# Redesigning a nanobody against an MGMT family protein

The target was an MGMT family protein from Corynebacterium pygosceleis.

Target sequence: MRRLRRASASIPEGMWASYGDVGAAIGTGARAVGTMLATGAGFTGAHRILRADGTVSEGFRWADDGDDRDPRSLLVAEGVVFTGAGRAARICRMEVDELRALISAPSPPG

Starting nanobody, numbered sequentially along the chain: DVQLVESGGGLVQPGGSLRLSCAASESIIRSKVLAWYRQGPGEQRELVAVIVLEVFKKYADSVKGRFTISRDNAKNMVYLLMSNLRPEDTAVYYCNRRSGGPWGQGTQVTVSS

This is the structural model for those sequences.
């Protein structure tokens, strides 16, 4: 899905969004986002899409079976703060209107 | 690489105000996301304020309503306006982009009665 690929790539390093946030930003629901991530490929920033409570989805998988990078470790390296309960900090969460603005922002020409 | 110079810290009474400044290189100021962090004695560095693009501002619950982040892209500056300061706001304050990278020396804020 082209819209989901753009949305996931638009989440800045050190920030996160819920499946529902991303769904709202591209005109679909959280379940559809999860299904598209699980069945599709070519997503940049998939690890920045979390459950609404800020936890990494138990069903999270990279498209490449050989990729065993830990999503939480990547997020910490990018500057996402996690609480002791394993929840990404709300200050790092993109709201839907913010995500829509980033999706619409011009990218530098290649 | 990237140069960050934080300033504006000092000793202030509870309830007081300070404005912190961050002089950033052009490469830092072009980032979509800029932030202020703080680190108190014996504590881990904590994110306190984030600005996304020029308008979306986010704050830690502990500072919400008291701190304001802003940026001036023409001057390559990021600011943190702190009001109604409390002793628990005592920390070294740092600015940076959200992707990490080199840290400046920070600027000390001490709130003491």
């Amino acid at each position: 899905m082209r819209r989901l690929r753009r949305a996931s790539a638009s989440i800045p390093e050190g920030m996160w969004a819920s499946y529902g946030d991303v769904g709202a930003a591209i005109g679909t629901g959280a379940r559809a986002v999860g299904t598209m991530l699980a069945t599709g490929a070519g997503f940049t920033g998939a690890h920045r899409i979390l459950r609404a409570d800020g936890t990494v989805s138990e069903g999270f998988r990279w498209a490449d079976d050989g990729d065993d990078r830990d999503p939480r470790s990547l997020l910490v390296a990018e500057g996402v703060v996690f609480t002791g309960a394993g929840r990404a900090a709300r200050i790092c969460r993109m709201e839907v209107d913010e995500l829509r603005a980033l999706i619409s922002a011009p990218s530098p020409p290649g | 690489d990237v140069q960050l110079v934080e300033s504006g810290g000092g000793l202030v009474q509870p309830g007081g105000s300070l404005r912190l400044s961050c002089a950033a290189s052009e490469s830092i100021i072009r980032s979509k996301v800029l932030a202020w962090y703080r680190q108190g004695p014996g504590e881990q560095r904590e994110l306190v304020a984030v600005i996304v693009l020029e308008v979306f501002k986010k704050y830690a619950d502990s500072v919400k309503g008291r701190f304001t982040i802003s940026r001036d892209n023409a001057k390559n500056m990021v600011y943190l306006l702190m009001s109604n300061l409390r002793p628990e706001d005592t920390a070294v304050y740092y600015c940076n982009r959200r992707s990490g990278g080199p840290w400046g020396q920070g600027t000390q804020v001490t709130v003491s009665s």

All structures and binding outcomes described here came from computational prediction, and none was measured.

1. Val52 to Ile in CDR2, with Gly100 to Pro in CDR3, was predicted to improve binding. Valine had touched the target's Met94, and the longer isoleucine also reached its helix residues Glu98 and Leu102. Position 100 made no lasting contact either way. The extra nonpolar surface plausibly helped, although proline may have contributed by stiffening the loop. This design became the incumbent, the best so far.

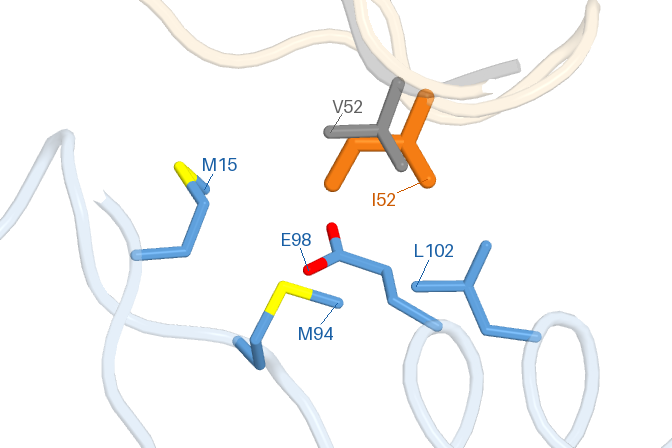
Val52 to Ile beside Met15, Met94, Glu98 and Leu102, with the old side chain gray, the new one orange and target residues blue. Throughout, dashed lines are the polar contacts of just the one model drawn; the text follows the consensus of the predictions, so the two can differ.

2. With Val33 to Phe in CDR1 and Tyr59 to Ser in CDR2, predicted binding came out far weaker than the incumbent's. Phenylalanine added the target's Met15 to valine's contact with Pro12, while position 59 still only grazed Ile91. However, the binder's Arg98 lost its backbone hydrogen bond to the target's Gly14, and the binder's Val50 left Ile91. The ring may have displaced its neighbours.

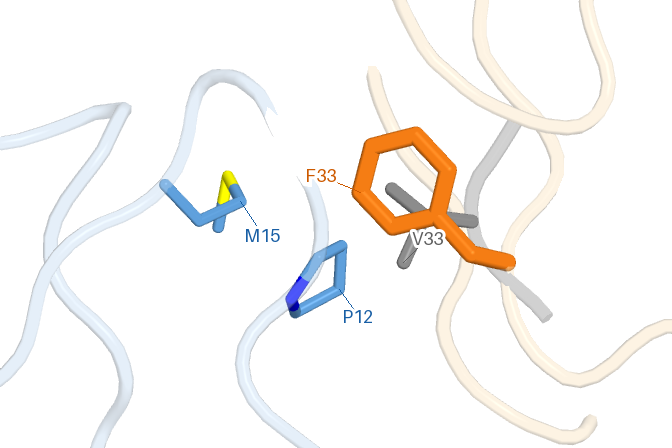
Val33 to Phe beside the target's Pro12 and Met15.

3. The variant with Lys32 to Asn in CDR1 and Phe56 to Leu in CDR2 engaged the target less strongly than the incumbent in the prediction. Asparagine gave up lysine's contact with the target's Leu102 and merely brushed Pro108. Phenylalanine had lain across the target's Asp97, Glu98 and Ala101, whereas leucine kept only Glu98. A broad ring probably covered this helix better.

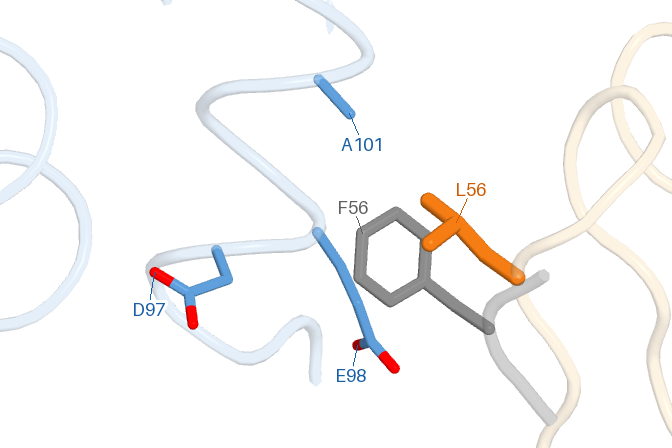
Phe56 to Leu near the target's Asp97, Glu98 and Ala101.

4. For Arg98 to Lys and Ser99 to Thr, both in CDR3, predicted affinity improved on the incumbent. Lysine preserved arginine's hydrogen bonds to the target backbone at Gly14 and Gly79, and its packing against Gly14 and Met15. Threonine kept serine's hydrogen bond to the target's Glu13, shifted its packing from there to Glu78, and added a bond to the Glu78 backbone. That bond was a likely source of the gain, and both substitutions were kept.

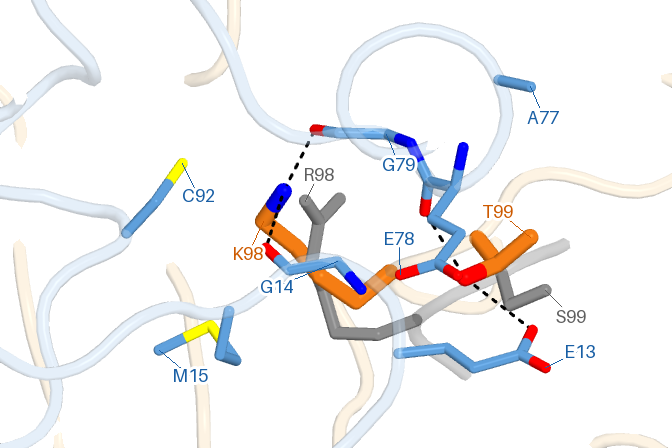
Arg98 to Lys and Ser99 to Thr among the target's Glu13, Gly14, Met15, Glu78 and Gly79.

5. Lys58 to Arg in CDR2, with Lys98 to Gln, was predicted to weaken binding greatly. Arginine retained the salt bridge to the target's Glu98, the backbone bond to Arg93 and the contact with Ile91, losing only Met15. Glutamine lost both backbone bonds, to Gly14 and Gly79, and barely reached Glu13. This suggested that the binder's position 98 needed a long, positively charged hydrogen bond donor.

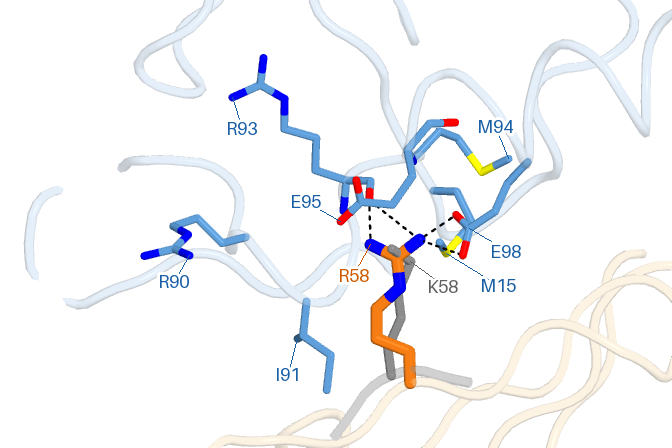
Lys58 to Arg near the target's Met15, Ile91, Arg93 and Glu98.

6. With Lys32 to Met and Phe56 to Arg, modelled binding came out much weaker than the incumbent's. Position 32 moved from the target's Pro108 to Pro12 and Leu102. Arginine formed a salt bridge with the target's Asp97 and still touched Glu98, but abandoned Ala101. Pairing charges on this acidic helix apparently could not replace the ring's packing, though methionine may have shared the blame.

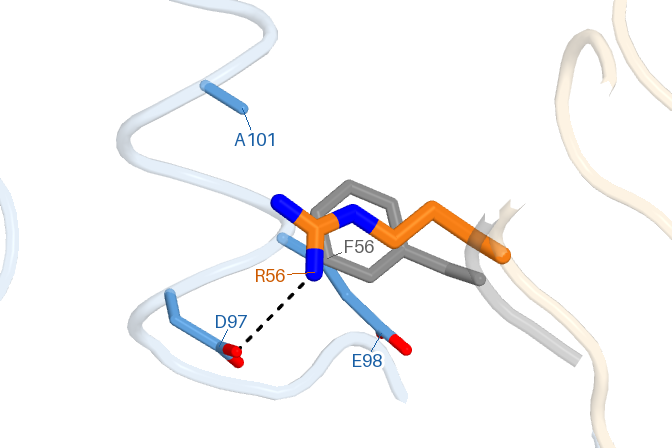
Phe56 to Arg beside the target's Asp97, Glu98 and Ala101.

7. The variant with Thr99 to Arg and Pro100 to Lys was predicted to engage the target far less strongly than the incumbent. Threonine's bonds to the target's Glu13 and Glu78 disappeared, and both new side chains only skimmed Glu13. The binder's Lys98 also lost its bond to the target's Gly79. Despite the nearby glutamates, added positive charge seemed a poor substitute for well-placed hydrogen bonds.

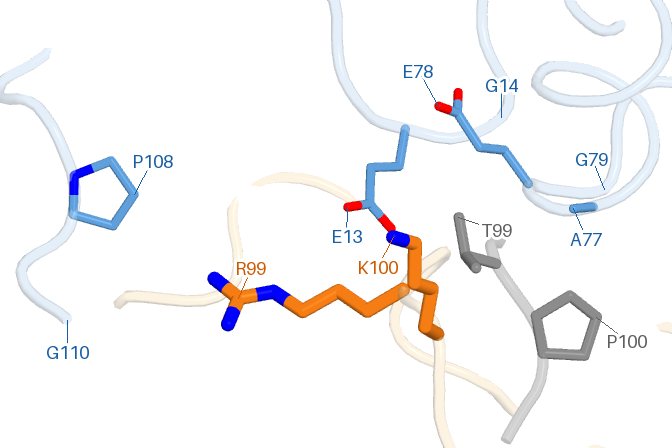
Thr99 to Arg and Pro100 to Lys near the target's Glu13, Glu78 and Gly79.

8. For Phe56 to Tyr and Thr99 to Gly, computed affinity fell far below the incumbent's. Tyrosine held the target's Glu98 and Ala101 but lost Asp97. Glycine, with no side chain, made neither of threonine's hydrogen bonds, and the binder's Lys98 again let go of the target's Gly79. A looser CDR3 could explain much of the drop, leaving tyrosine's own cost uncertain.

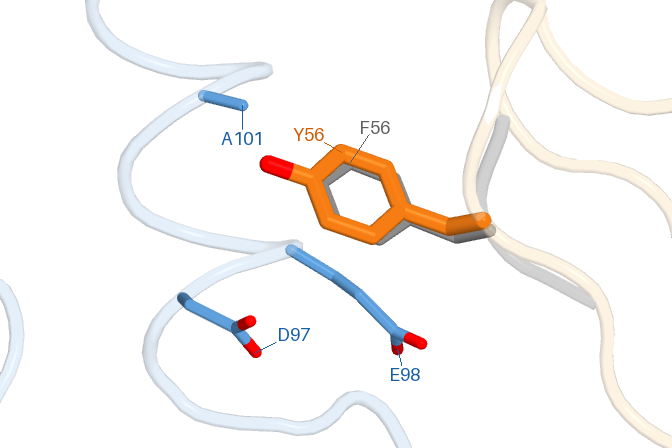
Phe56 to Tyr beside the target's Asp97, Glu98 and Ala101.

9. Tyr59 to His with Thr99 to Ile was predicted to weaken binding sharply. Histidine, like tyrosine, scarcely met the target's Ile91. Isoleucine rested against the target's Glu13 but bonded to neither it nor Glu78. Since isoleucine branches like threonine but lacks the hydroxyl, shape alone was probably insufficient here.

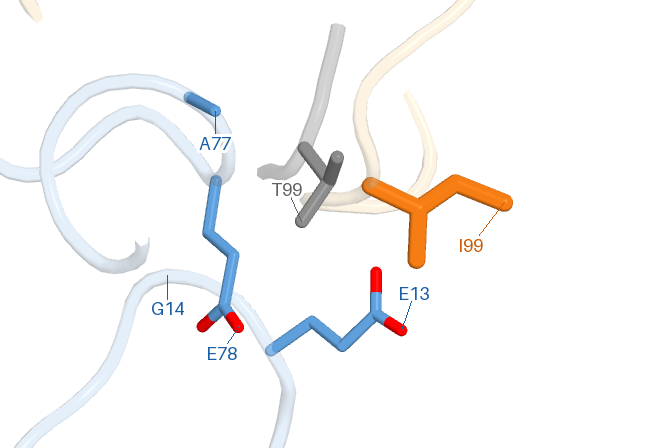
Thr99 to Ile near the target's Glu13 and Glu78.

10. With Val50 to Phe and Ile52 to Met, both in CDR2, predicted binding came out much weaker than the incumbent's. Phenylalanine touched the same target residues as valine, Met15 and Ile91. Methionine kept Met94 but exchanged Met15 and Leu102 for Glu98. The binder's Lys58 and Lys98 both lost the target's Met15, and its Phe56 lost Asp97, suggesting that the added bulk disturbed the surrounding fit.

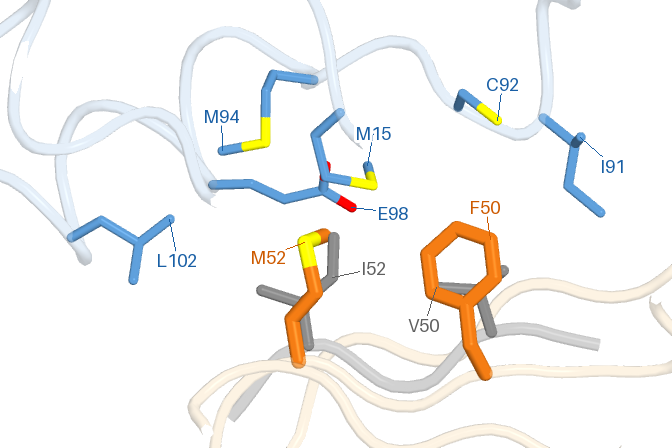
Val50 to Phe and Ile52 to Met among the target's Met15, Ile91, Met94, Glu98 and Leu102.

11. The variant with Lys32 to Ile and, in CDR2, Lys57 to Thr engaged the target more strongly than the incumbent in the prediction. Lysine 32 had touched the target's Pro108, whereas isoleucine settled against Leu102, a natural nonpolar partner. Position 57 had no stable contact before or after, so the contacts left its role unexplained. Both substitutions entered the new incumbent.

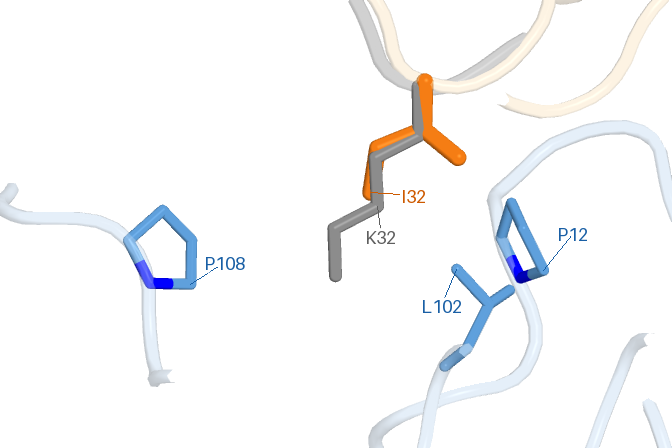
Lys32 to Ile near the target's Pro12, Leu102 and Pro108.

12. For Val50 to Met and Thr99 to His, predicted affinity declined from the incumbent's. Methionine added the target's Met15 to Ile91. Histidine kept the bond to the target's Glu13 and the packing on Glu78, but its backbone partner became Ala77. Meanwhile, the binder's framework residue Leu47 lost the target's Val81, and its Ile52 lost Met94. The larger side chains may have gained contacts at their neighbours' expense.

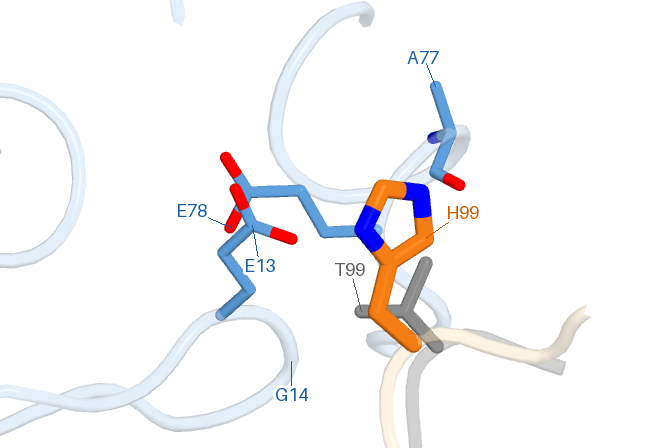
Thr99 to His beside the target's Glu13, Ala77 and Glu78.

13. Ile32 to Val with Ile52 to Asp was predicted to weaken binding severely. The shorter valine hardly reached the target's Leu102. Aspartate lost Met94 and put a negative charge next to the target's Glu98, while the binder's Lys58 lost its bond to the Arg93 backbone. Charge repulsion probably compounded the lost packing.

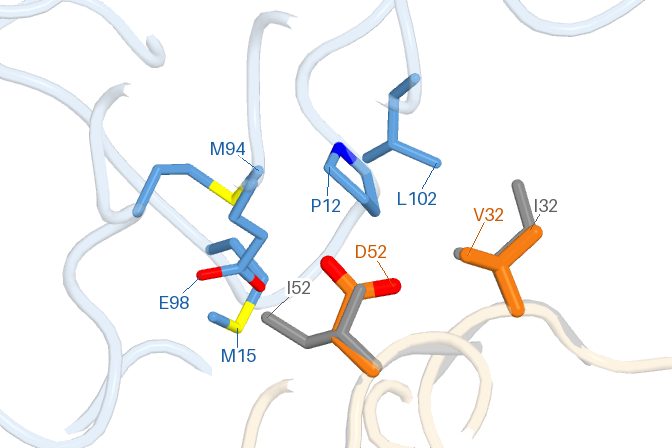
Ile32 to Val and Ile52 to Asp near the target's Met94, Glu98 and Leu102.

14. With Leu53 to Ala in CDR2 and Phe56 to Leu, modelled binding came out weaker than the incumbent's. Alanine lost the contact with the target's Leu102, as did the binder's Ile32. Leu56 kept the target's Glu98 but gave up Asp97 and Ala101. It and the binder's Ile52 both picked up Leu102, which apparently did not make up for the losses.

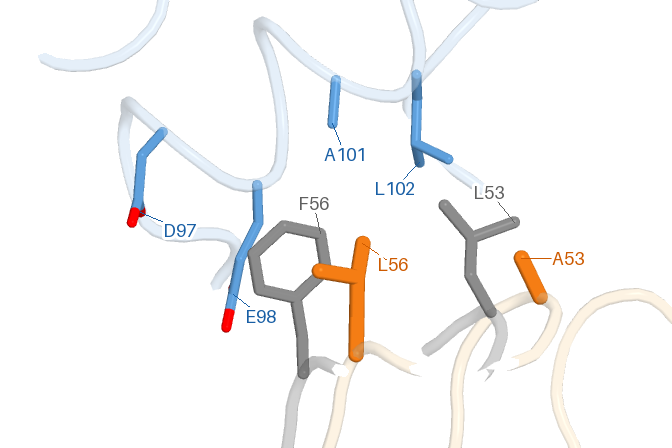
Leu53 to Ala and Phe56 to Leu along the target's Asp97, Glu98, Ala101 and Leu102.

15. The variant with Ile52 to Asp and Phe56 to Tyr was predicted to engage the target far less strongly than the incumbent. The old side chains had together covered the target's Met94, Asp97, Glu98 and Ala101. No reliable binding arrangement emerged for the variant, so its contacts were unknown. Repulsion between aspartate and the target's Glu98 remained a possible cause.

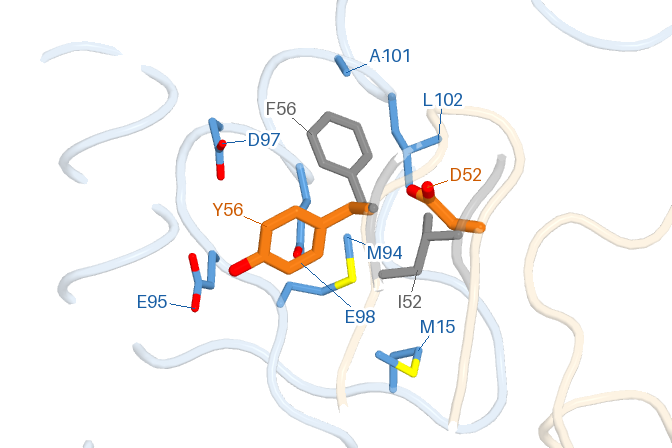
Ile52 to Asp and Phe56 to Tyr, laid onto the incumbent's pose, near the target's Met94, Asp97, Glu98 and Ala101.

16. For Val33 to Glu and Thr99 to Ile, computed affinity dropped steeply from the incumbent's. Glutamate kept the target's Pro12 but lost Met15, bringing a charge to a nonpolar patch. Isoleucine leaned on the target's Glu13 and Glu78 without either hydrogen bond. Binder contacts with the target's Val81, Asp97 and Leu102 also vanished. Both substitutions looked chemically mismatched to their sites.

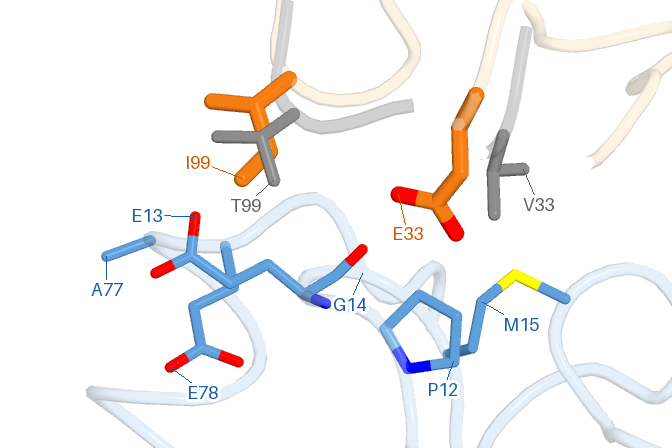
Val33 to Glu and Thr99 to Ile near the target's Pro12, Glu13, Met15 and Glu78.

17. Val33 to Ile with Phe56 to Asp was predicted to weaken binding greatly. Isoleucine preserved valine's contacts with the target's Pro12 and Met15. Aspartate lost Asp97 and Ala101 and sat close to the target's Glu95 and Glu98. Replacing a ring with an acid among other acids was the likelier problem.

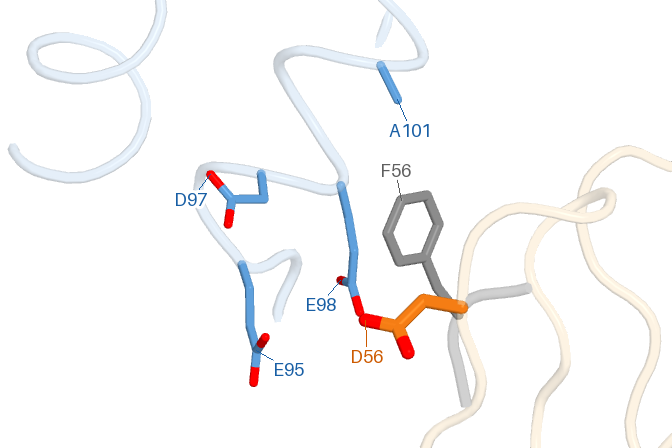
Phe56 to Asp near the target's Glu95, Asp97, Glu98 and Ala101.

18. With Ile52 to Glu and Tyr59 to Leu, predicted binding came out weaker than the incumbent's. Position 59 still only brushed the target's Ile91. Glutamate brought a like charge near the target's Glu98 but kept the contact with Met94. Its extra length may explain why this design suffered less than those with aspartate, although the accompanying substitutions differed.

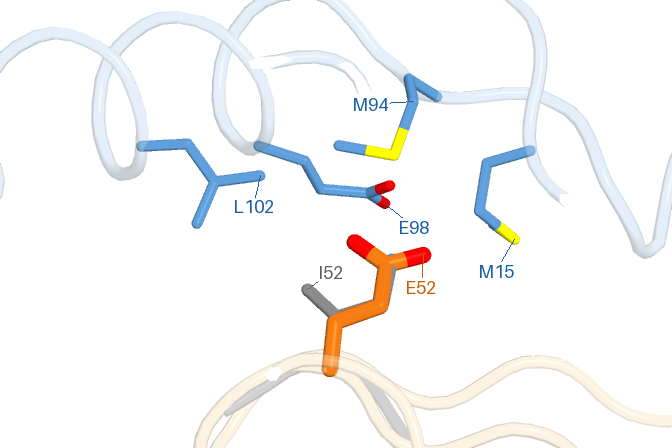
Ile52 to Glu beside the target's Met94 and Glu98.

The best design overall was design 11, with a confidently modelled interface and far stronger predicted binding than the starting nanobody. It carried Lys32 to Ile, Val52 to Ile, Lys57 to Thr, Arg98 to Lys, Ser99 to Thr and Gly100 to Pro.

Final sequence: DVQLVESGGGLVQPGGSLRLSCAASESIIRSIVLAWYRQGPGEQRELVAVIILEVFTKYADSVKGRFTISRDNAKNMVYLLMSNLRPEDTAVYYCNRKTPGPWGQGTQVTVSS

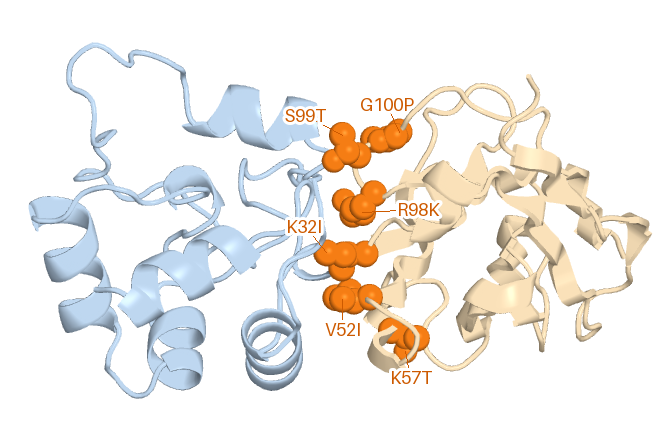
The final complex, with the target pale blue, the binder pale orange and the side chains that differ from the start as orange spheres.

Because substitutions came in pairs, individual preferences remained inferences. The predictions favored a nonpolar binder surface: Ile32 and Leu53 on the target's Leu102, Val33 on Pro12 and Met15, Leu47 and Val50 around Ile91, Ile52 on Met94 and Glu98, and Phe56 across Asp97, Glu98 and Ala101.

They also favored precise polar anchors. The binder's Lys58 paired with the target's Glu98 and the Arg93 backbone. A long basic residue at binder position 98 bonded to the target backbone at Gly14 and Gly79, and the small, hydroxyl-bearing Thr99 bridged the target's Glu13 and Glu78.

On the binder, the predictions argued against acids at 33, 52 and 56, extra bulk at 33 and 50, replacing the phenylalanine at 56, and giving up the hydrogen bonds at 98 or 99.